The target is a glyoxalase-like domain-containing protein from Actinomycetes.

Target sequence: MDRSSAPVQVVVDCLDPASLVEFWAAALAPRGYGVPAPPGGFADWPAFLAAQGIPEERWNDASALEAPGQPRIFFQRVPEPRSGKNRVHLDLLGGGGPSVPMDEQRARVAAEVERLVALGATRGDEHAEMGVHWVTMQDPEGNEFCV

Starting minibinder sequence: EEYPYYEYEGLSEEELLEKLKELLEELENADDEDYKEIQAMVFNVMFAYFAHLFRNGGDDLEKLEELLENHPGFDFDESLFDFMFDFVPVLYRQ

In silico complex, binder last:
């Protein structure tokens, strides 16, 4: 299984994987991310989970997003809201990086912020340092990320 | 319901692999009408096999991978395979 030495997987602990995945699937669709198809022979994931005898209250215990050649983002239900001080967050690189002129970076980031707010994100602070511009955002569960 | 995978509860690793082998052979001979149903059964047993490994502290997929290599007519998505294996601990931890 030499191809199983795949890139790292990102795990997001969350209260509601199905709802949060809906946001992130839309947010990351331009990068080819989507929810994995159910196993062949099943119409959807609920049908598969029911066939395994998994009780309905557990059907929202996890979800995921995948894209060709990119890390899986796994969403795992936890009972507790986030309360930690140290955190990791996604950077969507909405401005395209320091090789993009600053005016164009600002335009790209502004367009992404508008799109993400329409999907349910919350806008935070704007930053510009060392030739890079970005905006902090929160997803619907309050997880911070950068655009 | 007592258990999430009760239909295969109590089967040993070898019994699950033998059932999977039987289904893969049936799949090779299935007509179009039967294919999806047998395919679903293959995935049911495969998921039960992952659950069995998890509950018994196993993580060696070599036997399963060898079985799948011996049935190259079964077209599976390797990403789905890996996702199903990772999904099991979330669903079955107690």
């Amino acid at each position: 299984m030499d191809r199983s030495s795949a890139p790292v997987q990102v795990v997001v602990d969350c209260l509601d994987p199905a709802s949060l995945v809906e946001f992130w699937a839309a947010a990351l669709a331009p990068r080819g991310y989507g929810v994995p198809a159910p196993p062949g022979g099943f119409a959807d994931w609920p049908a598969f989970l029911a066939a395994q005898g998994i009780p309905e209250e557990r059907w929202n215990d996890a979800s995921a997003l995948e894209a060709p050649g990119q890390p899986r983002i796994f969403f795992q239900r936890v009972p507790e809201p986030r309360s930690g001080k140290n955190r990791v967050h996604l950077d969507l690189l909405g401005g395209g990086g320091p090789s993009v002129p600053m005016d164009e970076q600002r335009a790209r980031v502004a367009a992404e912020v508008e799109r993400l707010v329409a999907l349910g994100a919350t806008r935070g602070d704007e930053h510009a340092e060392m030739g890079v511009h970005w905006v902090t955002m929160q997803d619907p569960e309050g997880n911070e990320f950068c655009v | 319901e007592e258990y999430p995978y009760y239909e295969y509860e109590g089967l040993s690793e070898e019994e699950l692999l033998e059932k999977l082998k039987e289904l893969l052979e049936e799949l090779e001979n299935a007509d179009d009408e039967d294919y999806k149903e047998i395919q679903a059964m293959v995935f049911n047993v495969m998921f039960a096999y992952f659950a069995h490994l998890f509950r018994n502290g196993g993580d060696d997929l070599e036997k399963l991978e060898e079985l799948l290599e011996n049935h190259p007519g079964f077209d599976f998505d390797e990403s789905l395979f890996d996702f199903m294996f990772d999904f099991v601990p979330v669903l079955y931890r107690q």

Every structure and every effect on binding described here is a computed prediction, and none has been measured.

Trial 1 makes three mutations in the binder: N to S at position 70, L to M at position 91 and Q to N at position 94. Under these changes, the predicted affinity moves downward. In the starting design, N70 in helix 3 has no lasting contact with the target, and the terminal Q94 only grazes target R58. L91, in helix 4, rests against target I54 and forms a backbone hydrogen bond with target R58. Its larger role makes position 91 the natural suspect, but the variant cannot be placed reliably on the target, and the three effects cannot be separated. The starting design is kept.

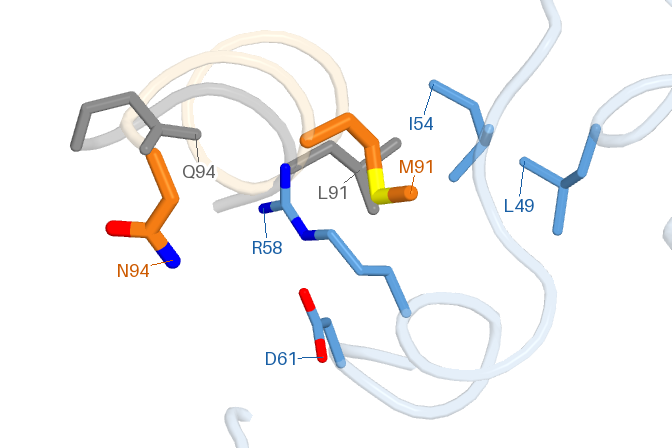
L to M at position 91 and Q to N at position 94 are shown near target L49, I54, R58 and D61, with old side chains in gray, new ones in orange and target residues in blue. Here and below, any dashes link polar atoms that lie close in one sampled model; the description keeps to bonds found in a majority of the models.

Trial 2 changes F to L at position 47, in helix 2. With this mutation, predicted binding suffers greatly. The binder's F47 lies against target F48 and Q52, both on a helix, and the leucine variant has no dependable docked structure. Leucine is still hydrophobic, but it is smaller and lacks a flat aromatic face. The inference is that this patch needs the reach or shape of the ring, and F47 stays.

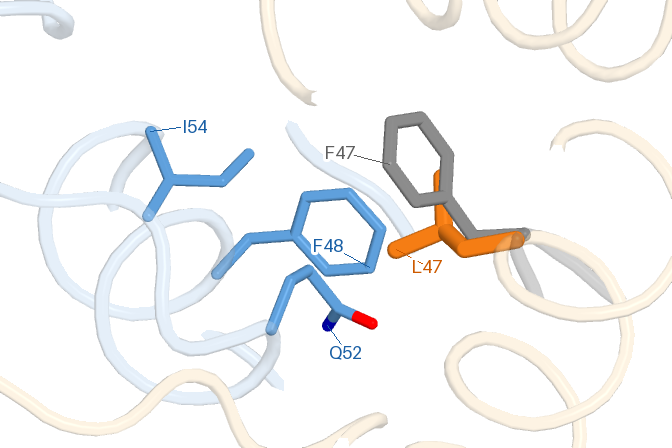
F to L at position 47 is shown with target F48, Q52 and I54, the variant being laid onto the earlier design's pose.

Trial 3 combines N to Q at position 44, D to Q at position 86 and Q to N at position 94. The combination is predicted to be favorable for binding. In helix 2, the binder's N44 forms a hydrogen bond with target Q52. Q44, longer by a methylene group, lies against both Q52 and F42 of the target and makes a backbone hydrogen bond with Q52. In helix 4, D86 gives up a salt bridge with target R72, while its replacement, Q86, hydrogen-bonds to target Q9 and R72 and leans on target F74. N94 loses the faint contact with target R58. Elsewhere, binder E65 gains a salt bridge with target R3, and binder F83 reaches target P36.

Glutamine can both donate and accept hydrogen bonds while offering a short nonpolar stem, which plausibly suits sites where polar and aromatic groups sit together. No single mutation can be credited, however. All three are carried forward in what is now the best design so far.

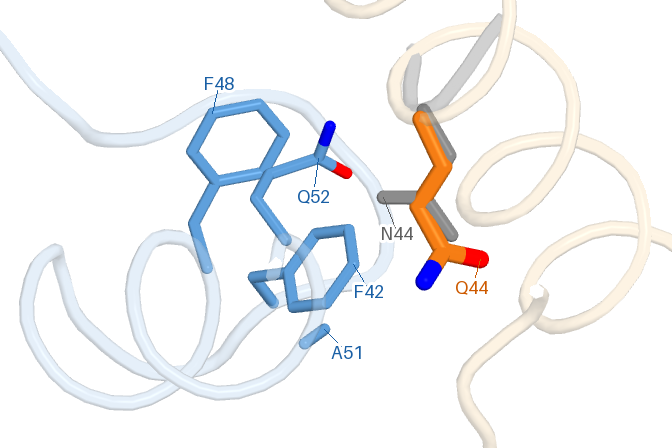
N to Q at position 44 is shown with target F42, F48, A51 and Q52.

Trial 4 changes L to M at position 91, this time alone. The prediction classes this mutant as strongly affinity-reducing. M91 keeps the backbone hydrogen bond with target R58 but loses the close fit of leucine against target I54 and R58. Helix 2 also appears to shift: binder Q39 and A40 lose their contacts with the target loop from G40 to F42, while binder F43 and F47 pick up target F48 and I54, respectively. A flexible, unbranched methionine may seat this end of helix 4 less firmly than leucine does. The result strengthens the suspicion raised in trial 1, and L91 is retained.

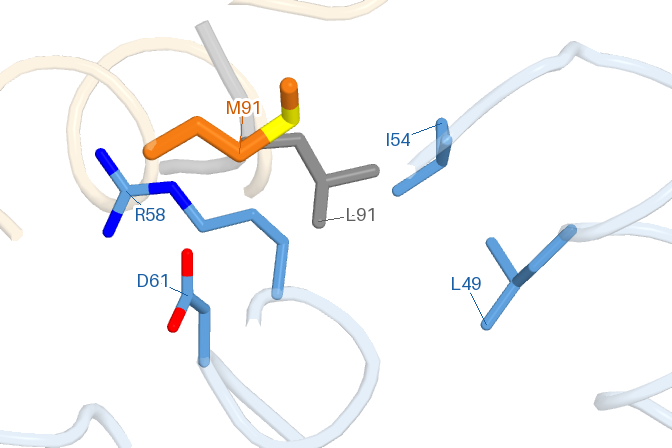
L to M at position 91 is shown with target L49, I54, R58 and D61.

Trial 5 introduces Q to L at position 39, A to P at position 40 and V to L at position 90. Engineered into the best design so far, these mutations are predicted to loosen binding sharply. Before the change, binder Q39 touches target G40, and binder A40 fits against target G41 and F42. Binder V90 sits on target D61, A62 and F74, with a backbone hydrogen bond to target R58. The variant gives no trustworthy complex to compare. Proline may disturb helix 2 because it lacks a backbone amide hydrogen, and leucine may crowd the space that valine fills, but neither idea is tested separately. None of the mutations is kept.

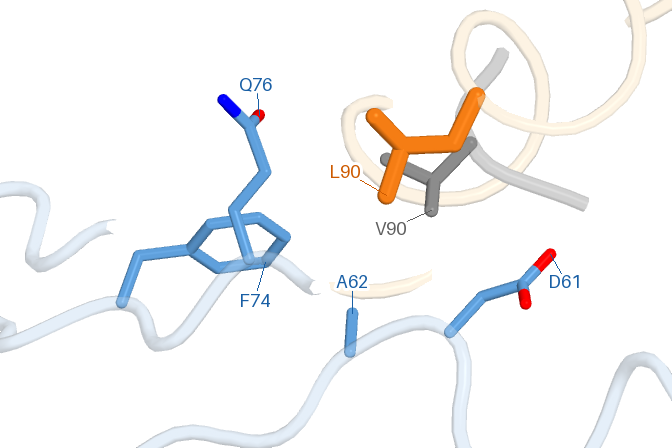
V to L at position 90 is shown with target D61, A62, F74 and Q76.

Trial 6 models Q to A at position 39, which appears to impair binding to the target. The binder's Q39 lies across target G40, whereas A39 makes no persistent contact. Because glycine has no side chain, a partner must reach all the way to its backbone, and alanine is probably too short to do so from here. Q39 stays.

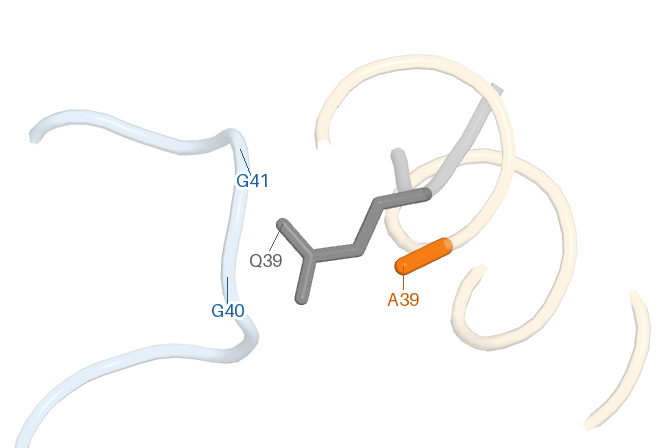
Q to A at position 39 is shown with target G40 and G41.

Trial 7 changes A to T at position 40. Under this mutation, the computed affinity falls steeply. The methyl group of binder A40 nestles against target G41 and F42, and with threonine in its place the position of the binder becomes uncertain. Threonine branches close to the backbone, adds a hydroxyl group and is less favorable in a helix. A likely reading is that helix 2 approaches the target loop too closely here to accept the extra bulk. Alanine is retained.

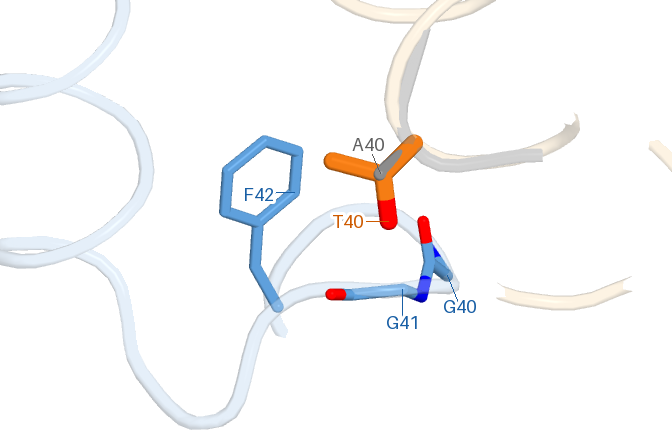
A to T at position 40 is shown with target G40, G41 and F42, the variant being laid onto the earlier design's pose.

Trial 8 changes F to L at position 83, in helix 4. In this case, predicted binding improves greatly. The binder's F83 occupies a largely hydrophobic site formed by target P36, W45, A64, R72 and F74. L83 keeps these partners except A64. Around it, binder Y5 now meets target Q52, binder M84 meets target P39, and binder F87 exchanges target L49 for S63.

The smaller side chain may let helix 4 settle into a better position, so that its neighbors gain more than is lost at the site itself. The same substitution is strongly unfavorable in the prediction for position 47, which shows how much the surroundings matter. L83 joins the best design so far.

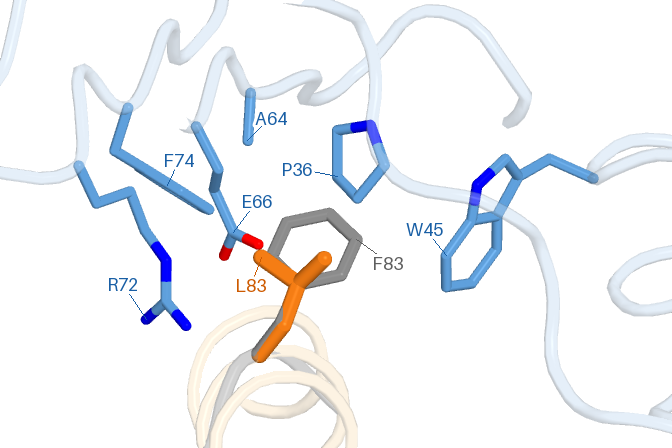
F to L at position 83 is shown with target P36, W45, A64, E66, R72 and F74.

Trial 9 combines A to T at position 40, L to I at position 80 and L to F at position 83. This set is predicted to be highly unfavorable for binding. Binder T40 leaves target G41 and F42 for target A51, and binder Q39 and F43 both lose target G40, so helix 2 seems displaced from the loop. Binder I80 keeps the contacts of leucine with target P39 and W45 and adds P38. The restored F83 holds target W45 and F74 but trades P36 and R72 for A62, S63 and A64. Threonine at position 40 and phenylalanine at position 83 have each fared poorly in single comparisons, so the result says little about isoleucine. The set is discarded.

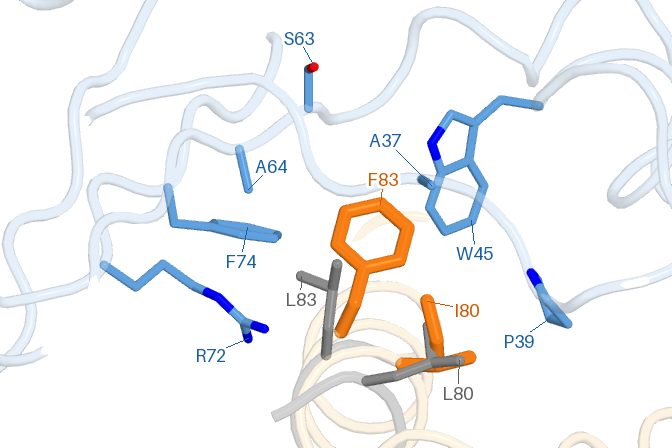
L to F at position 83 and L to I at position 80 are shown with target A37, P39, W45, S63, A64, R72 and F74.

Trial 10 makes G to E at position 58, L to I at position 80 and L to F at position 83. The predicted classification is strongly affinity-reducing. The binder's position 58 lies in a loop and does not engage the target with either residue, and I80 touches target P39 and W45 just as L80 does. F83 regains target A64 and loses P36. Nearby, binder S79 loses a hydrogen bond to target R72, and binder F87 moves off target S63 and F74 and back to L49. This partly reverses the rearrangement of trial 8 and is consistent with a ring that is too bulky, although the other mutations may contribute. The best design so far is unchanged.

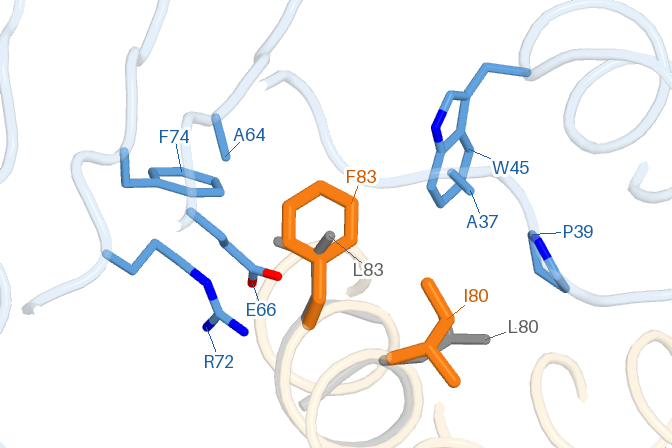
L to F at position 83 and L to I at position 80 are shown with target A37, P39, W45, A64, E66, R72 and F74.

Trial 11 changes E to S at position 1. Built into the best design so far, this mutation is expected to preserve binding at about the same level. Neither side chain at the binder's amino terminus stays in touch with the target, so removing the negative charge presumably costs and gains little. The mutation is not adopted.

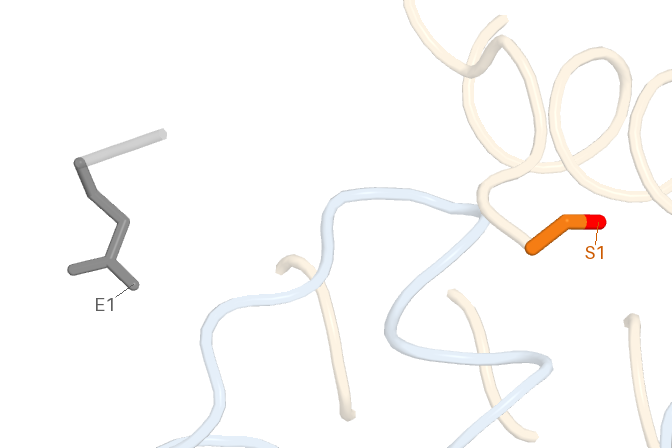
E to S at position 1 is shown with the old binder laid onto the new pose and no target residue close enough to be drawn.

Trial 12 models A to W at position 40, F to Y at position 43 and M to Y at position 84, which together appear to impair binding severely. The original residues all face one target loop: binder A40 meets G41 and F42, binder F43 meets P39 and G40, and binder M84 meets P39. No reliable arrangement of the complex emerges for the variant. Tryptophan is far larger than the threonine already tried at position 40, making crowding a plausible cause, and each tyrosine brings a hydroxyl group that would need a partner if buried. Their separate effects are unknown, and all three are dropped.

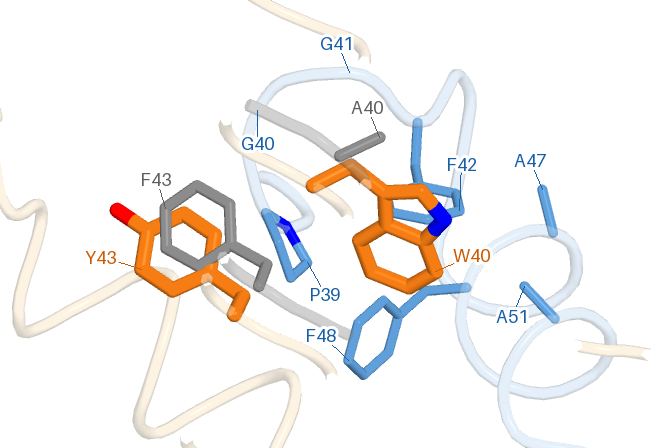
A to W at position 40 and F to Y at position 43 are shown with target P39, G40, G41, F42, A47, F48 and A51, the variant being laid onto the earlier design's pose.

Trial 13 combines Y to L at position 3, F to M at position 81 and L to F at position 91. Under these mutations, the predicted affinity hardly moves. The binder's position 3 remains clear of the target, and M81 only brushes target M1, against which F81 rests. Binder F91 keeps target I54 and the backbone hydrogen bond with target R58, and spreads over target L49, R58, W59, D61 and A62. Binder D82 gains a salt bridge with target R72, but binder F76 and E78 lose target M1, and binder M84 loses target P39.

The gains and losses may cancel, and a wider footprint need not mean a better design. Like leucine and unlike methionine, phenylalanine at position 91 maintains contact with target I54, which may be why it is tolerated here. None of these mutations is carried forward.

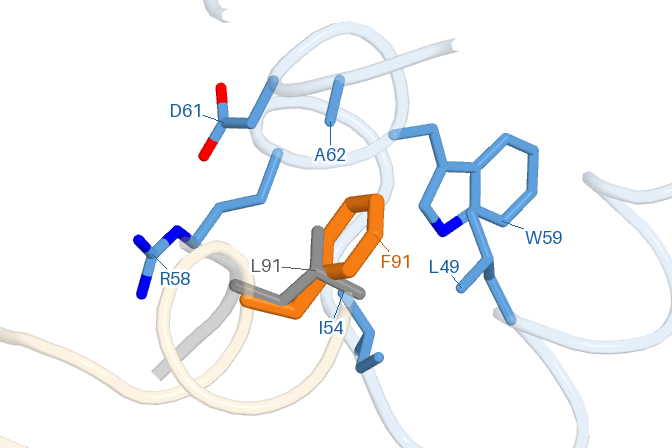
L to F at position 91 is shown with target L49, I54, R58, W59, D61 and A62.

Trial 14 makes E to T at position 69, F to I at position 81 and L to N at position 83. With these changes, modeled binding suffers badly. Binder T69 loses a marginal contact with target M1, while binder I81 still lies against that residue. The largest local change is at binder N83, which loses target W45 and F74 and only skims target P36, A64, E66 and R72. Binder S79 and Q44 also lose hydrogen bonds, to target R72 and Q52 respectively. Asparagine is roughly leucine's shape, but its polar amide is a poor match for a site lined with aromatic rings. It is the likeliest cause, though it is not tested alone, and the set is rejected.

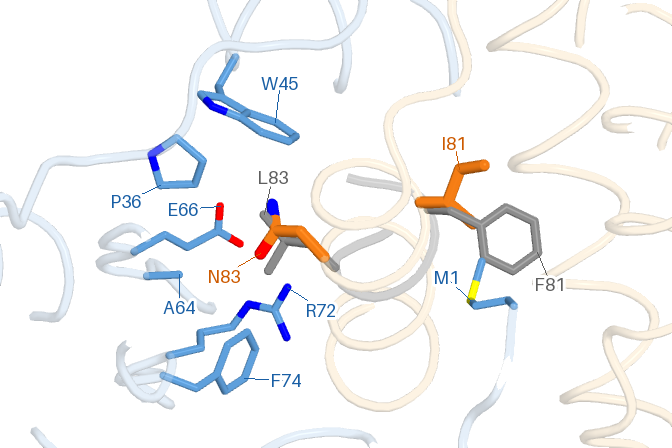
L to N at position 83 and F to I at position 81 are shown with target M1, P36, W45, A64, E66, R72 and F74.

Trial 15 changes E to K at position 2. The mutation is predicted to be essentially neutral for binding. It reverses a charge in the binder's opening loop, but neither glutamate nor lysine forms a stable contact with the target, which probably explains the lack of effect. E2 stays.

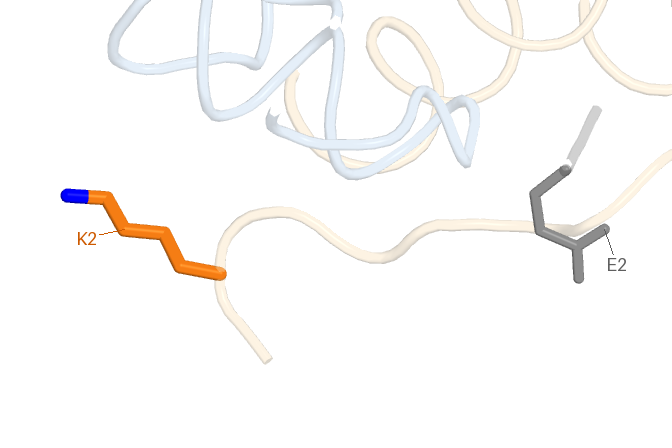
E to K at position 2 is shown with the old binder laid onto the new pose and no target residue close enough to be drawn.

Trial 16 combines E to Q at position 1, E to Q at position 65 and F to Y at position 81. The prediction classes this mutant as roughly affinity-neutral. The binder's position 1 again stays out of the interface. Binder Q65 loses both the contact with target M1 and the salt bridge with target R3, and binder Y81 also lets go of M1. Binder F76, E78 and D82 lose their contacts with these target residues as well. That so much can disappear with so little effect suggests that the target's amino-terminal tail, which may be mobile, contributes little. The mutations are not kept.

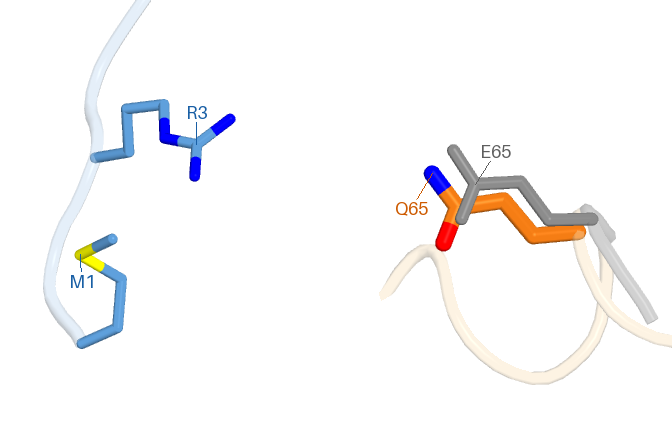
E to Q at position 65 is shown with target M1 and R3.

The best design overall is the one from trial 8. It carries N to Q at position 44, F to L at position 83, D to Q at position 86 and Q to N at position 94. It is predicted to bind far better than the starting design, and its interface is modeled with confidence.

Final minibinder sequence: EEYPYYEYEGLSEEELLEKLKELLEELENADDEDYKEIQAMVFQVMFAYFAHLFRNGGDDLEKLEELLENHPGFDFDESLFDLMFQFVPVLYRN

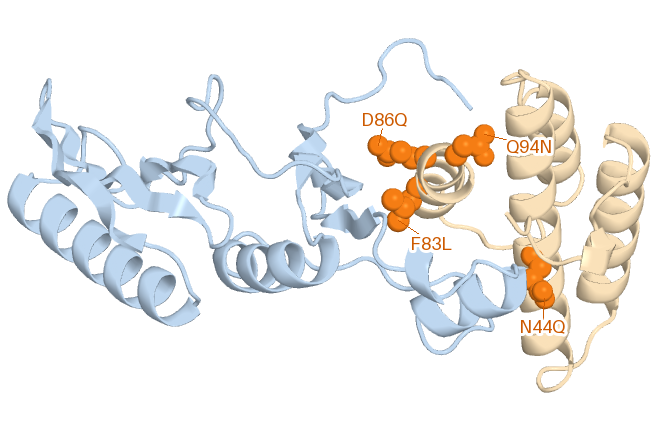
The whole final complex is shown with the target in pale blue, the binder in pale orange and the side chains that differ from the start as orange spheres.

Against this target, the predictions favor an interface carried by binder helices 2 and 4. On helix 4, position 83 does best with a medium-sized hydrophobic side chain, leucine, facing target P36, W45, R72 and F74. Binder L80, M84, F87 and V90 extend this nonpolar surface, although their individual contributions are not isolated. Position 91 favors a hydrophobic residue that holds on to target I54: leucine serves, and phenylalanine is tolerated in the combination tried. On helix 2, the preferred residues are a glutamine at position 39 that can reach target G40, a small alanine at position 40 against target G41 and F42, and an aromatic ring at position 47 against target F48 and Q52. Glutamines at binder positions 44 and 86, which combine hydrogen bonding with nonpolar contact, are favored as part of a joint change.

The predictions argue against shortening the binder's side chain at position 39, enlarging it at position 40, replacing the ring at position 47 with leucine, or placing methionine at position 91. At position 83 they disfavor phenylalanine and probably polar residues. Charge changes at the binder's amino terminus and contacts with the target's amino-terminal tail make little predicted difference.